The target was a GLPGLI family protein from Flavobacterium.

Target sequence: MYFIISILFSIFNLNSQSEEKTYFGRSHNYSAIYSYSVAEIHISSDSTMTRYDYRLPNKREWKNYKNYEAKKEVEIISKKGKYYSLINPVNHLENEMHCVKITDSRLTYYYKAPDGSFIKGFTFKRK

Starting minibinder sequence: MTEEEIKEAIMEALREIMNVILAGMRELKKQPATTKEEKKEKGKRFQIYDEAMRAVSRLYQEVAQ

The predicted pose of the binder on its target:
């Protein structure tokens, strides 16, 4: 029973990956315990944005980041001009602080300032 | 205080924290960085601000639920 379920999950994940765009970024957190991190952002065809954040003990582990437990966040994206709003999938509230710009090669966070301007945040590169 | 009044006060405090972080990011972006060491330090500080902004945004969304 478990083997069949595992195979079904594997097949589902492969199909989902073929329809998804993945963006990747690495950073140094300067935390004593979690000095390095990797984030993967998956954009699916159903307008779901899934972010995996991995915290790593050292630099050598950047290529091995998938061996570590991920913190997962899911948001719904909705295009508004050249930006996408981020929507909480549970309460359907729009994120007032962030939006993203998504191109084929890059995904960039933008912070919404009180004066209506956008401040460019971290940029993730197509994987 | 009602639950909604507490919620709104926390959300307002989080917005104020966001504004402080954004002001710091704006000042950092003005900072010239020409050497490799200067660019690395600017990138480090930017990462700290970005991580802080993501944390504030997450808390704001959790409170707003």

All structures and binding outcomes described here were computed predictions, not measurements.

## Mutant 1: position 48

In the computational screen, valine in place of the binder's Ile48 was predicted to leave binding about unchanged. Isoleucine had only grazed target Tyr30, so little was apparently lost when the shorter valine made no lasting contact. The starting design remained the current lead.

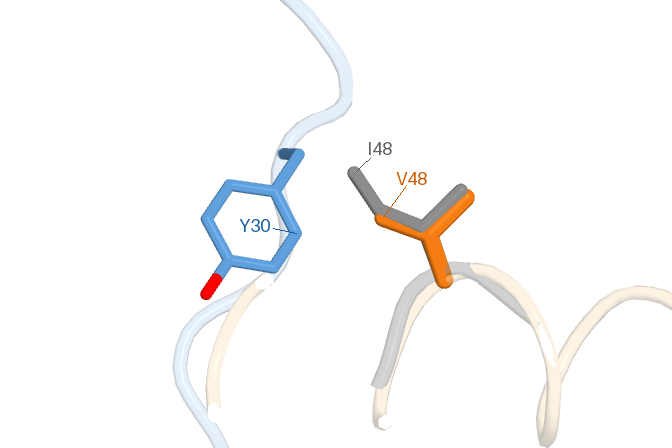
Valine in place of Ile48, with target Tyr30 (old side chain gray, new one orange, target residues blue). These views use one predicted model apiece and draw its polar contacts as dashes; only those that persist from model to model count as bonds in the text.

## Mutant 2: positions 43, 56 and 65

Computation for lysine in place of Gly43, threonine in place of Val56 and alanine in place of Gln65 gave essentially unaltered binding. Position 56 lost its packing against target Met97, while position 43 stayed unengaged and position 65 marginal. The changes were dropped.

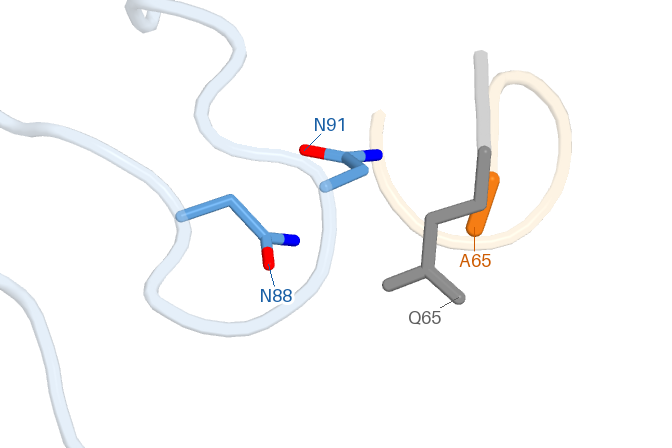
Alanine in place of Gln65, with target Asn88 and Asn91.

## Mutant 3: position 46

Given glutamine in place of Phe46, the mutant was expected to roughly equal the current lead in binding. The ring had rested on target Gly121, whereas glutamine merely brushed target Lys120. That aromatic contact seemed dispensable, though phenylalanine stayed.

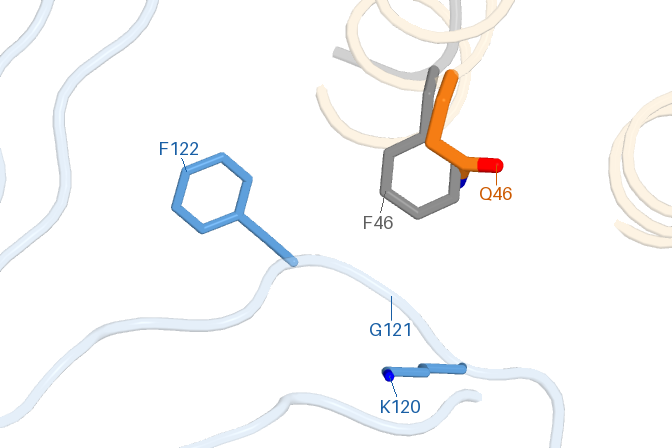
Glutamine in place of Phe46, with target Lys120, Gly121 and Phe122.

## Mutant 4: positions 15, 47 and 50

Modelled with phenylalanine in place of Arg15 and tyrosine in place of both Gln47 and Asp50, the mutant seemed a weaker binder. Gln47 had packed against target Ser27, and Asp50 had hydrogen-bonded to target Tyr111. The mutant could not be placed reliably on the target, leaving the cause uncertain, and it was discarded.

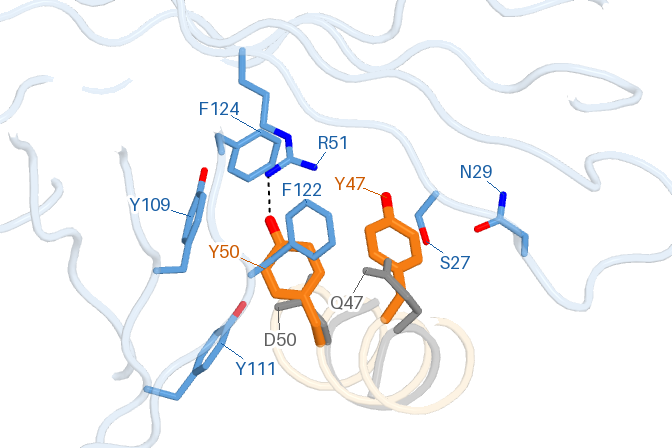
Tyrosines in place of Gln47 and Asp50, with target residues including Ser27, Tyr111 and Phe122.

## Mutant 5: position 50

Against the current lead, the mutant with glutamate in place of Asp50 won on predicted affinity. Glutamate kept the hydrogen bond to target Tyr111, packed against target Tyr111, Gly121 and Phe122, and hydrogen-bonded to the Phe122 backbone. Its extra methylene probably gave the carboxylate the reach to engage that strand. This mutant became the current lead.

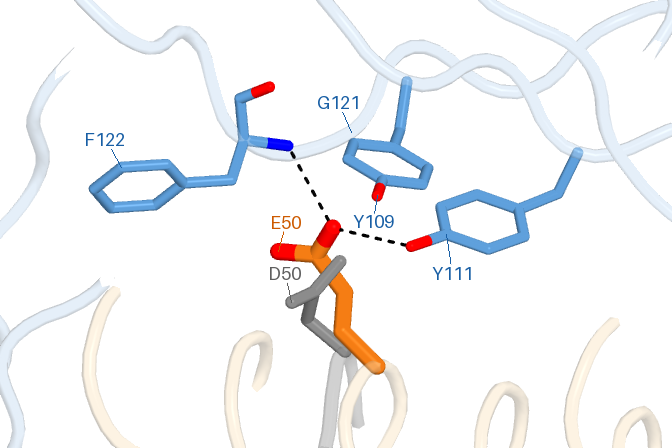
Glutamate in place of Asp50, with target Tyr109, Tyr111, Gly121 and Phe122.

## Mutant 6: positions 40, 43 and 61

With arginine in place of Lys40 and histidine in place of both Gly43 and Gln61, predicted affinity was raised. Where glutamine had only skimmed a target loop, His61 packed against its Asn88 and Leu93 and made a backbone hydrogen bond to its Asn91. Arg40 grazed target His28, His43 stayed unengaged, and binder Glu51 gained a salt bridge to target Arg55. No change could be credited alone, and all were carried forward.

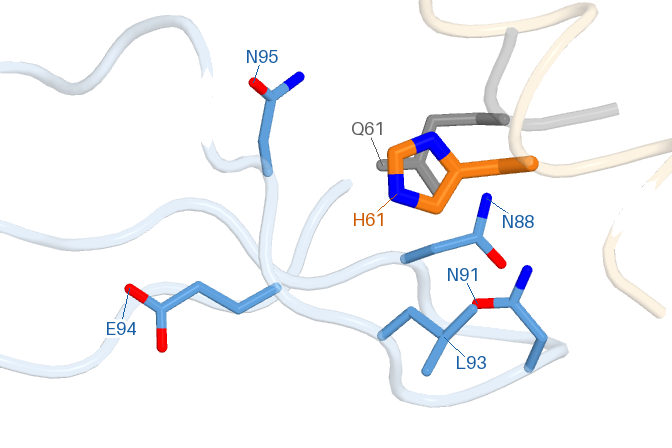
Histidine in place of Gln61, with target Asn88, Asn91, Leu93, Glu94 and Asn95.

## Mutant 7: position 18

In the screen, isoleucine in place of Met18 was predicted to weaken binding. Both residues packed against target Met97, but binder Leu22 lost its packing with target Tyr111, as did His61 with target Asn88 and Leu93. The stiffer, branched side chain may have altered how the helices sat. Methionine was retained.

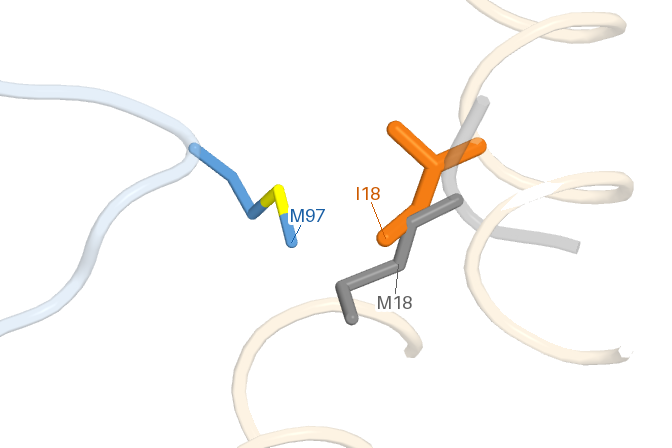
Isoleucine in place of Met18, with target Met97.

## Mutant 8: position 44

Binding computed for arginine in place of Lys44 was essentially unaltered. Lysine had lain against target His28 and Tyr30; arginine preserved the charge and the Tyr30 contact, which apparently sufficed. The current lead stood.

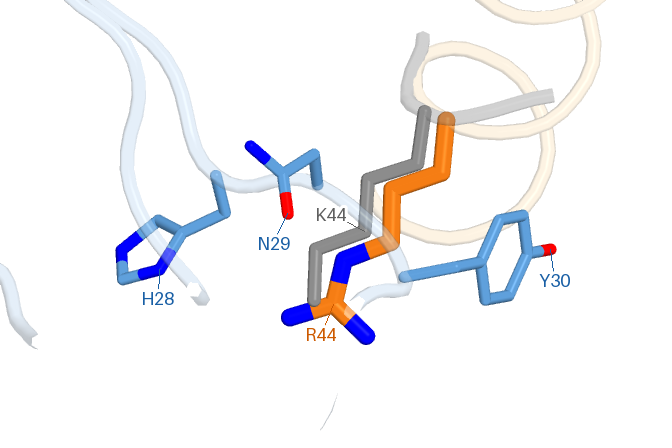
Arginine in place of Lys44, with target His28, Asn29 and Tyr30.

## Mutant 9: positions 22, 31 and 61

Given isoleucine in place of Leu22, methionine in place of Gln31 and threonine in place of His61, the mutant was expected to surpass the current lead in binding. Position 22 stayed on target Tyr111 but traded target Met97, Lys112 and Pro114 for Ala113 and Ile119, nonpolar partners suited to isoleucine. Thr61 kept the backbone hydrogen bond to target Asn91 and the packing against Leu93, while Met31 found no steady partner. The changes entered the current lead together, their separate shares unresolved.

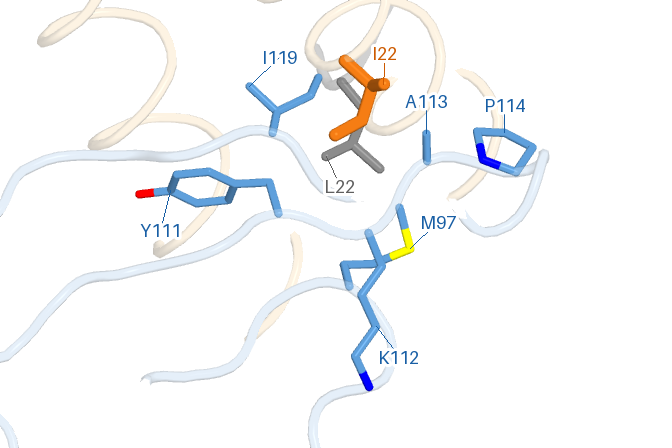
Isoleucine in place of Leu22, with target residues including Tyr111, Ala113 and Ile119.

## Mutant 10: position 29

Modelled with asparagine in place of Lys29, the mutant seemed to bind no differently. The shorter residue lost a hydrogen bond to the backbone of target Lys120 and most of its contact with target Ile119, suggesting that these mattered little. Lysine stayed.

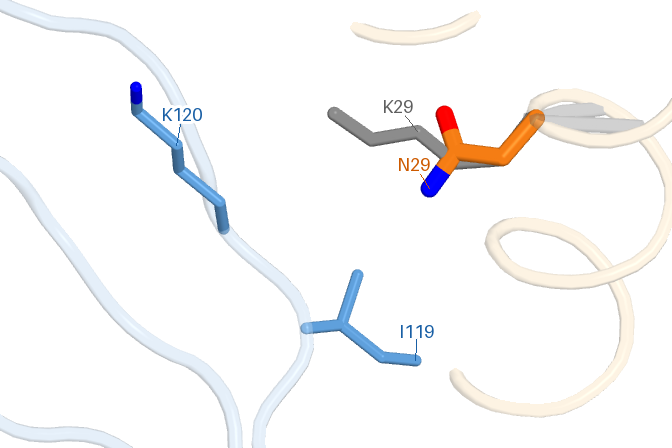
Asparagine in place of Lys29, with target Ile119 and Lys120.

## Mutant 11: positions 51, 54 and 62

Against the current lead, the mutant with asparagine in place of Glu51, leucine in place of Arg54 and lysine in place of Glu62 lost on predicted affinity. Salt bridges from Glu51 to target Arg55 and from Arg54 to target Glu73 disappeared, as did Glu51's hydrogen bond to target Tyr30. Leu54 packed against target Tyr109 and Phe122, perhaps too little compensation, and Lys62 was unengaged. None was kept.

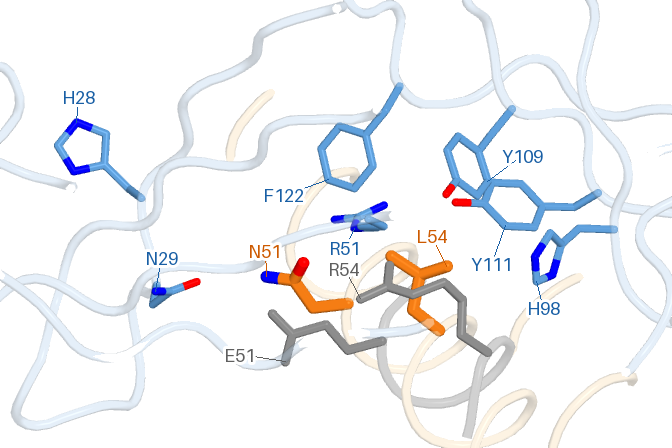
Leucine in place of Arg54 and asparagine in place of Glu51, with target residues including Asn29, Tyr109 and Phe122.

## Mutant 12: positions 25, 46 and 54

With leucine in place of Met25, lysine in place of Phe46 and tyrosine in place of Arg54, predicted affinity was neither clearly raised nor lowered. The binder shifted, and positions 25 and 46 loosened their hold on target Ile119. Tyr54 gave up the salt bridge but hydrogen-bonded to target Arg51, previously an unfavorable like-charged neighbor. Gains and losses may have cancelled, and the current lead stood.

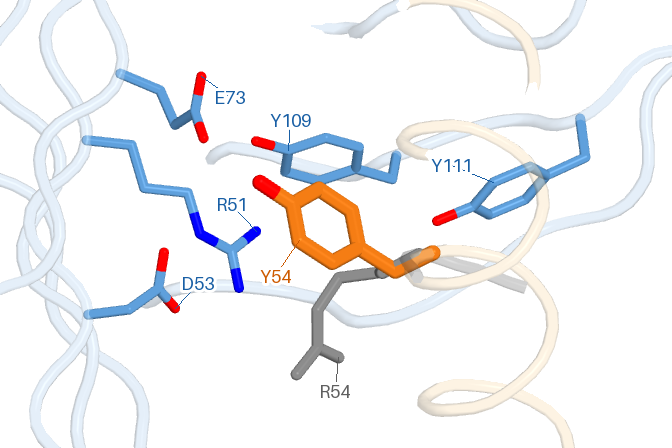
Tyrosine in place of Arg54, with target residues including Arg51, Glu73 and Tyr109, and the old binder superimposed on the new pose.

## Mutant 13: positions 29, 58 and 62

In the screen, methionine in place of both Lys29 and Arg58, with arginine in place of Glu62, was predicted to weaken binding greatly. Position 29 lost its hydrogen bond to target Lys120, Met58 settled against target Lys71, and Arg62 had no steady partner. That bond had proved dispensable before, and the old contacts at 58 and 62 were faint, so the size of the drop went unexplained. The mutant was discarded.

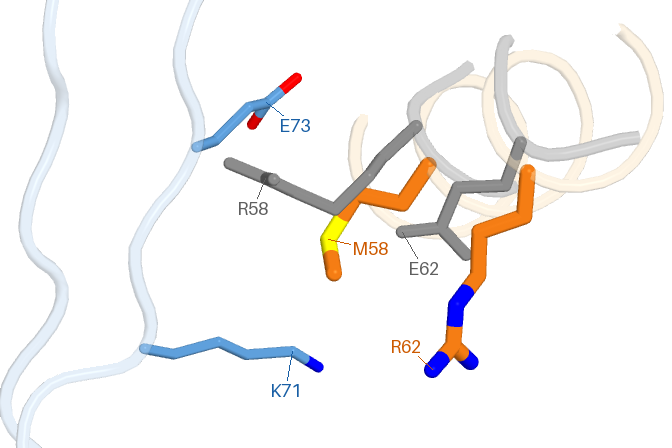
Methionine in place of Arg58 and arginine in place of Glu62, with target Lys71 and Glu73, and the old binder superimposed on the new pose.

## Mutant 14: positions 26, 29 and 46

Given glutamate in place of Arg26 and asparagine in place of both Lys29 and Phe46, the mutant was expected to fall short of the current lead in binding. Position 26 lost its salt bridge to target Asp115 and hydrogen bond to Ser117, and neither asparagine held target Ile119. Because positions 29 and 46 had each tolerated an amide, the charge reversal was the likeliest cause, though it was not isolated. None was kept.

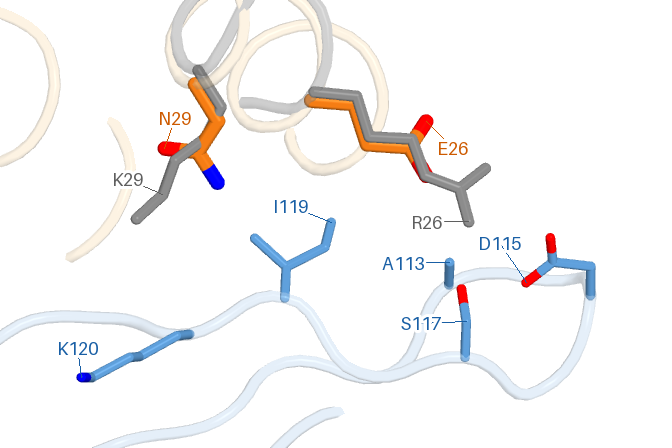
Glutamate in place of Arg26 and asparagine in place of Lys29, with target residues including Asp115, Ser117 and Lys120.

## Mutant 15: position 19

Modelled with valine in place of Asn19, the mutant seemed a stronger binder. Both residues only brushed target Pro114, so local contacts offered little explanation. On the other helix, binder Glu41 gained a hydrogen bond to target Tyr30, and both it and Lys44 packed against that ring, possibly through a subtle resettling. This mutant became the current lead.

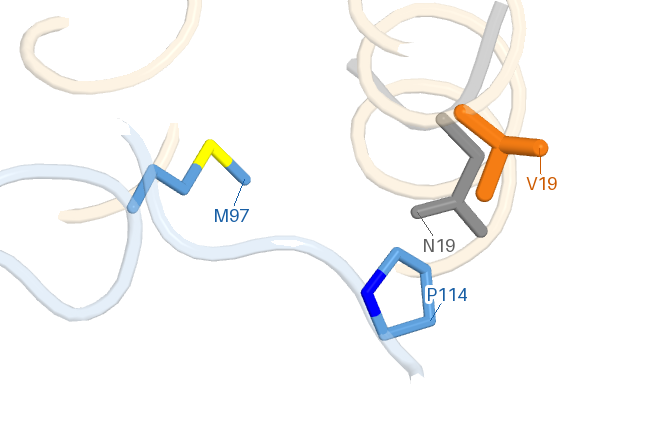
Valine in place of Asn19, with target Met97 and Pro114.

## Mutant 16: position 44

Against this current lead, the mutant with arginine in place of Lys44 roughly tied on predicted affinity. Both long, positive side chains lay along target His28, Asn29 and Tyr30 and appeared interchangeable. Lysine was retained.

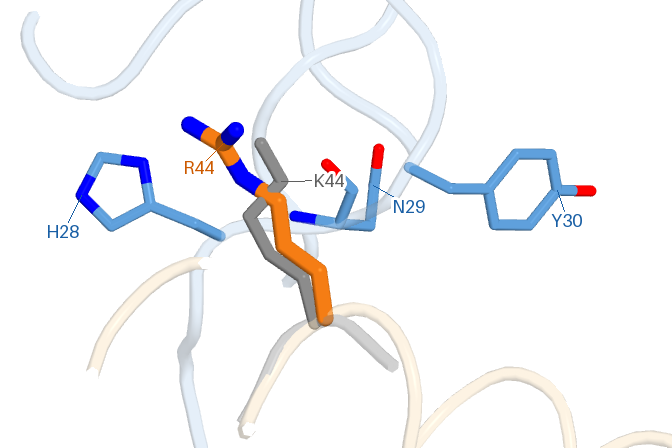
Arginine in place of Lys44, with target His28, Asn29 and Tyr30.

## Mutant 17: positions 40, 41 and 50

With leucine in place of Arg40, phenylalanine in place of Glu41 and aspartate in place of Glu50, predicted affinity was sharply lowered. Leu40 still met target His28, but Phe41 abandoned target Tyr30. Asp50 kept the hydrogen bond to target Tyr111 but lost that to the Phe122 backbone. Mutant 5 suggested that this shortening contributed, though the other changes may have added to it. The current lead stood.

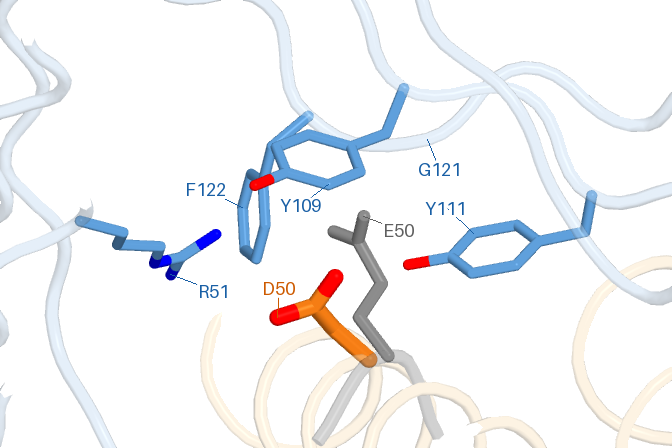
Aspartate in place of Glu50, with target residues including Tyr111, Gly121 and Phe122.

## Mutant 18: positions 41, 53 and 54

In the screen, arginine in place of Glu41, glutamine in place of Met53 and alanine in place of Arg54 were together predicted to weaken binding greatly. Arg41 let go of target Tyr30, and Gln53 traded nonpolar packing with target Met97 for a hydrogen bond to His98. Ala54 forfeited salt bridges to target Asp53 and Glu73 and packing against His98 and Tyr109. Any of these losses could have mattered, and none of the changes was kept.

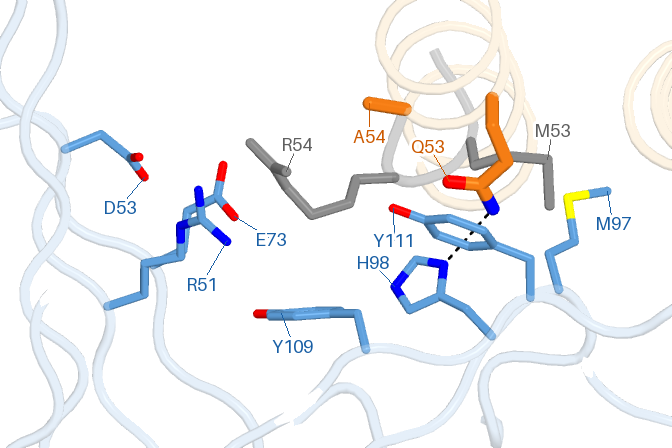
Glutamine in place of Met53 and alanine in place of Arg54, with target residues including Asp53, Glu73, Met97 and His98.

## Mutant 19: position 61

Binding computed for histidine in place of Thr61 was weaker. Histidine added packing against target Asn88 and a hydrogen bond to Asn91, but binder Ile22 parted from target Ile119, and binder Val56 from target Met97. In this background, the larger ring may have gained local contacts at the expense of the overall fit. Threonine stayed.

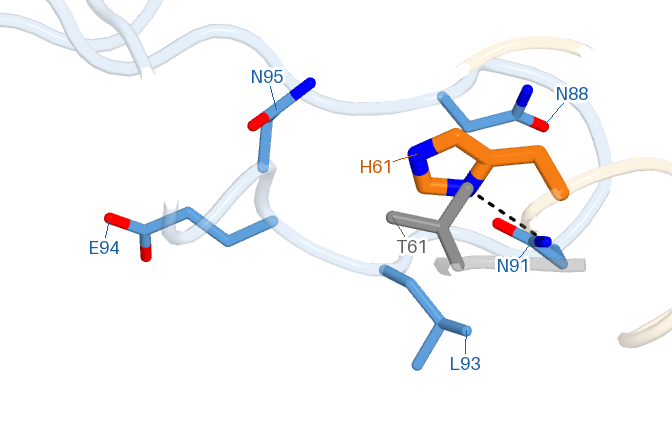
Histidine in place of Thr61, with target Asn88, Asn91, Leu93, Glu94 and Asn95.

## The design and the target's preferences

The best design was mutant 15, confidently modelled and predicted to bind far better than the start. Its accumulated changes were Val19, Ile22, Met31, Arg40, His43, Glu50 and Thr61.

Final sequence: MTEEEIKEAIMEALREIMVVIIAGMRELKKMPATTKEEKREKHKRFQIYEEAMRAVSRLYTEVAQ

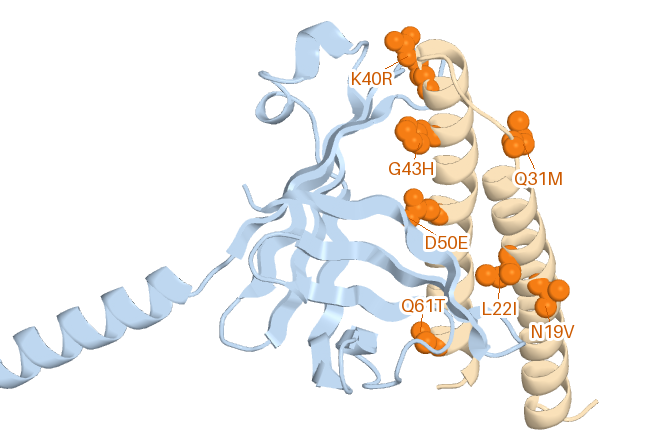
The final complex, with the target pale blue, the binder pale orange and the changed side chains as orange spheres.

The predictions favored a binder that covered target Met97, Tyr111 and Ile119 with nonpolar side chains at positions 18, 22, 25 and 53, with methionine preferred to isoleucine at 18. Beside this patch, they favored glutamate at 50, long enough to reach both target Tyr111 and the Phe122 backbone. Valine outperformed asparagine at 19, and threonine outperformed histidine at 61.

Less certainly, because the changes came in groups, they favored Arg26 opposite target Asp115, Glu41 against target Tyr30, and a large residue capable of polar bonds, arginine or tyrosine, at 54. Positions 29, 44, 46 and 48 tolerated the single changes tried. The predictions argued against shortening Glu50, reversing the charge at 26, stripping the polar groups from 41 or 54, and the combined changes tried at 29, 58 and 62.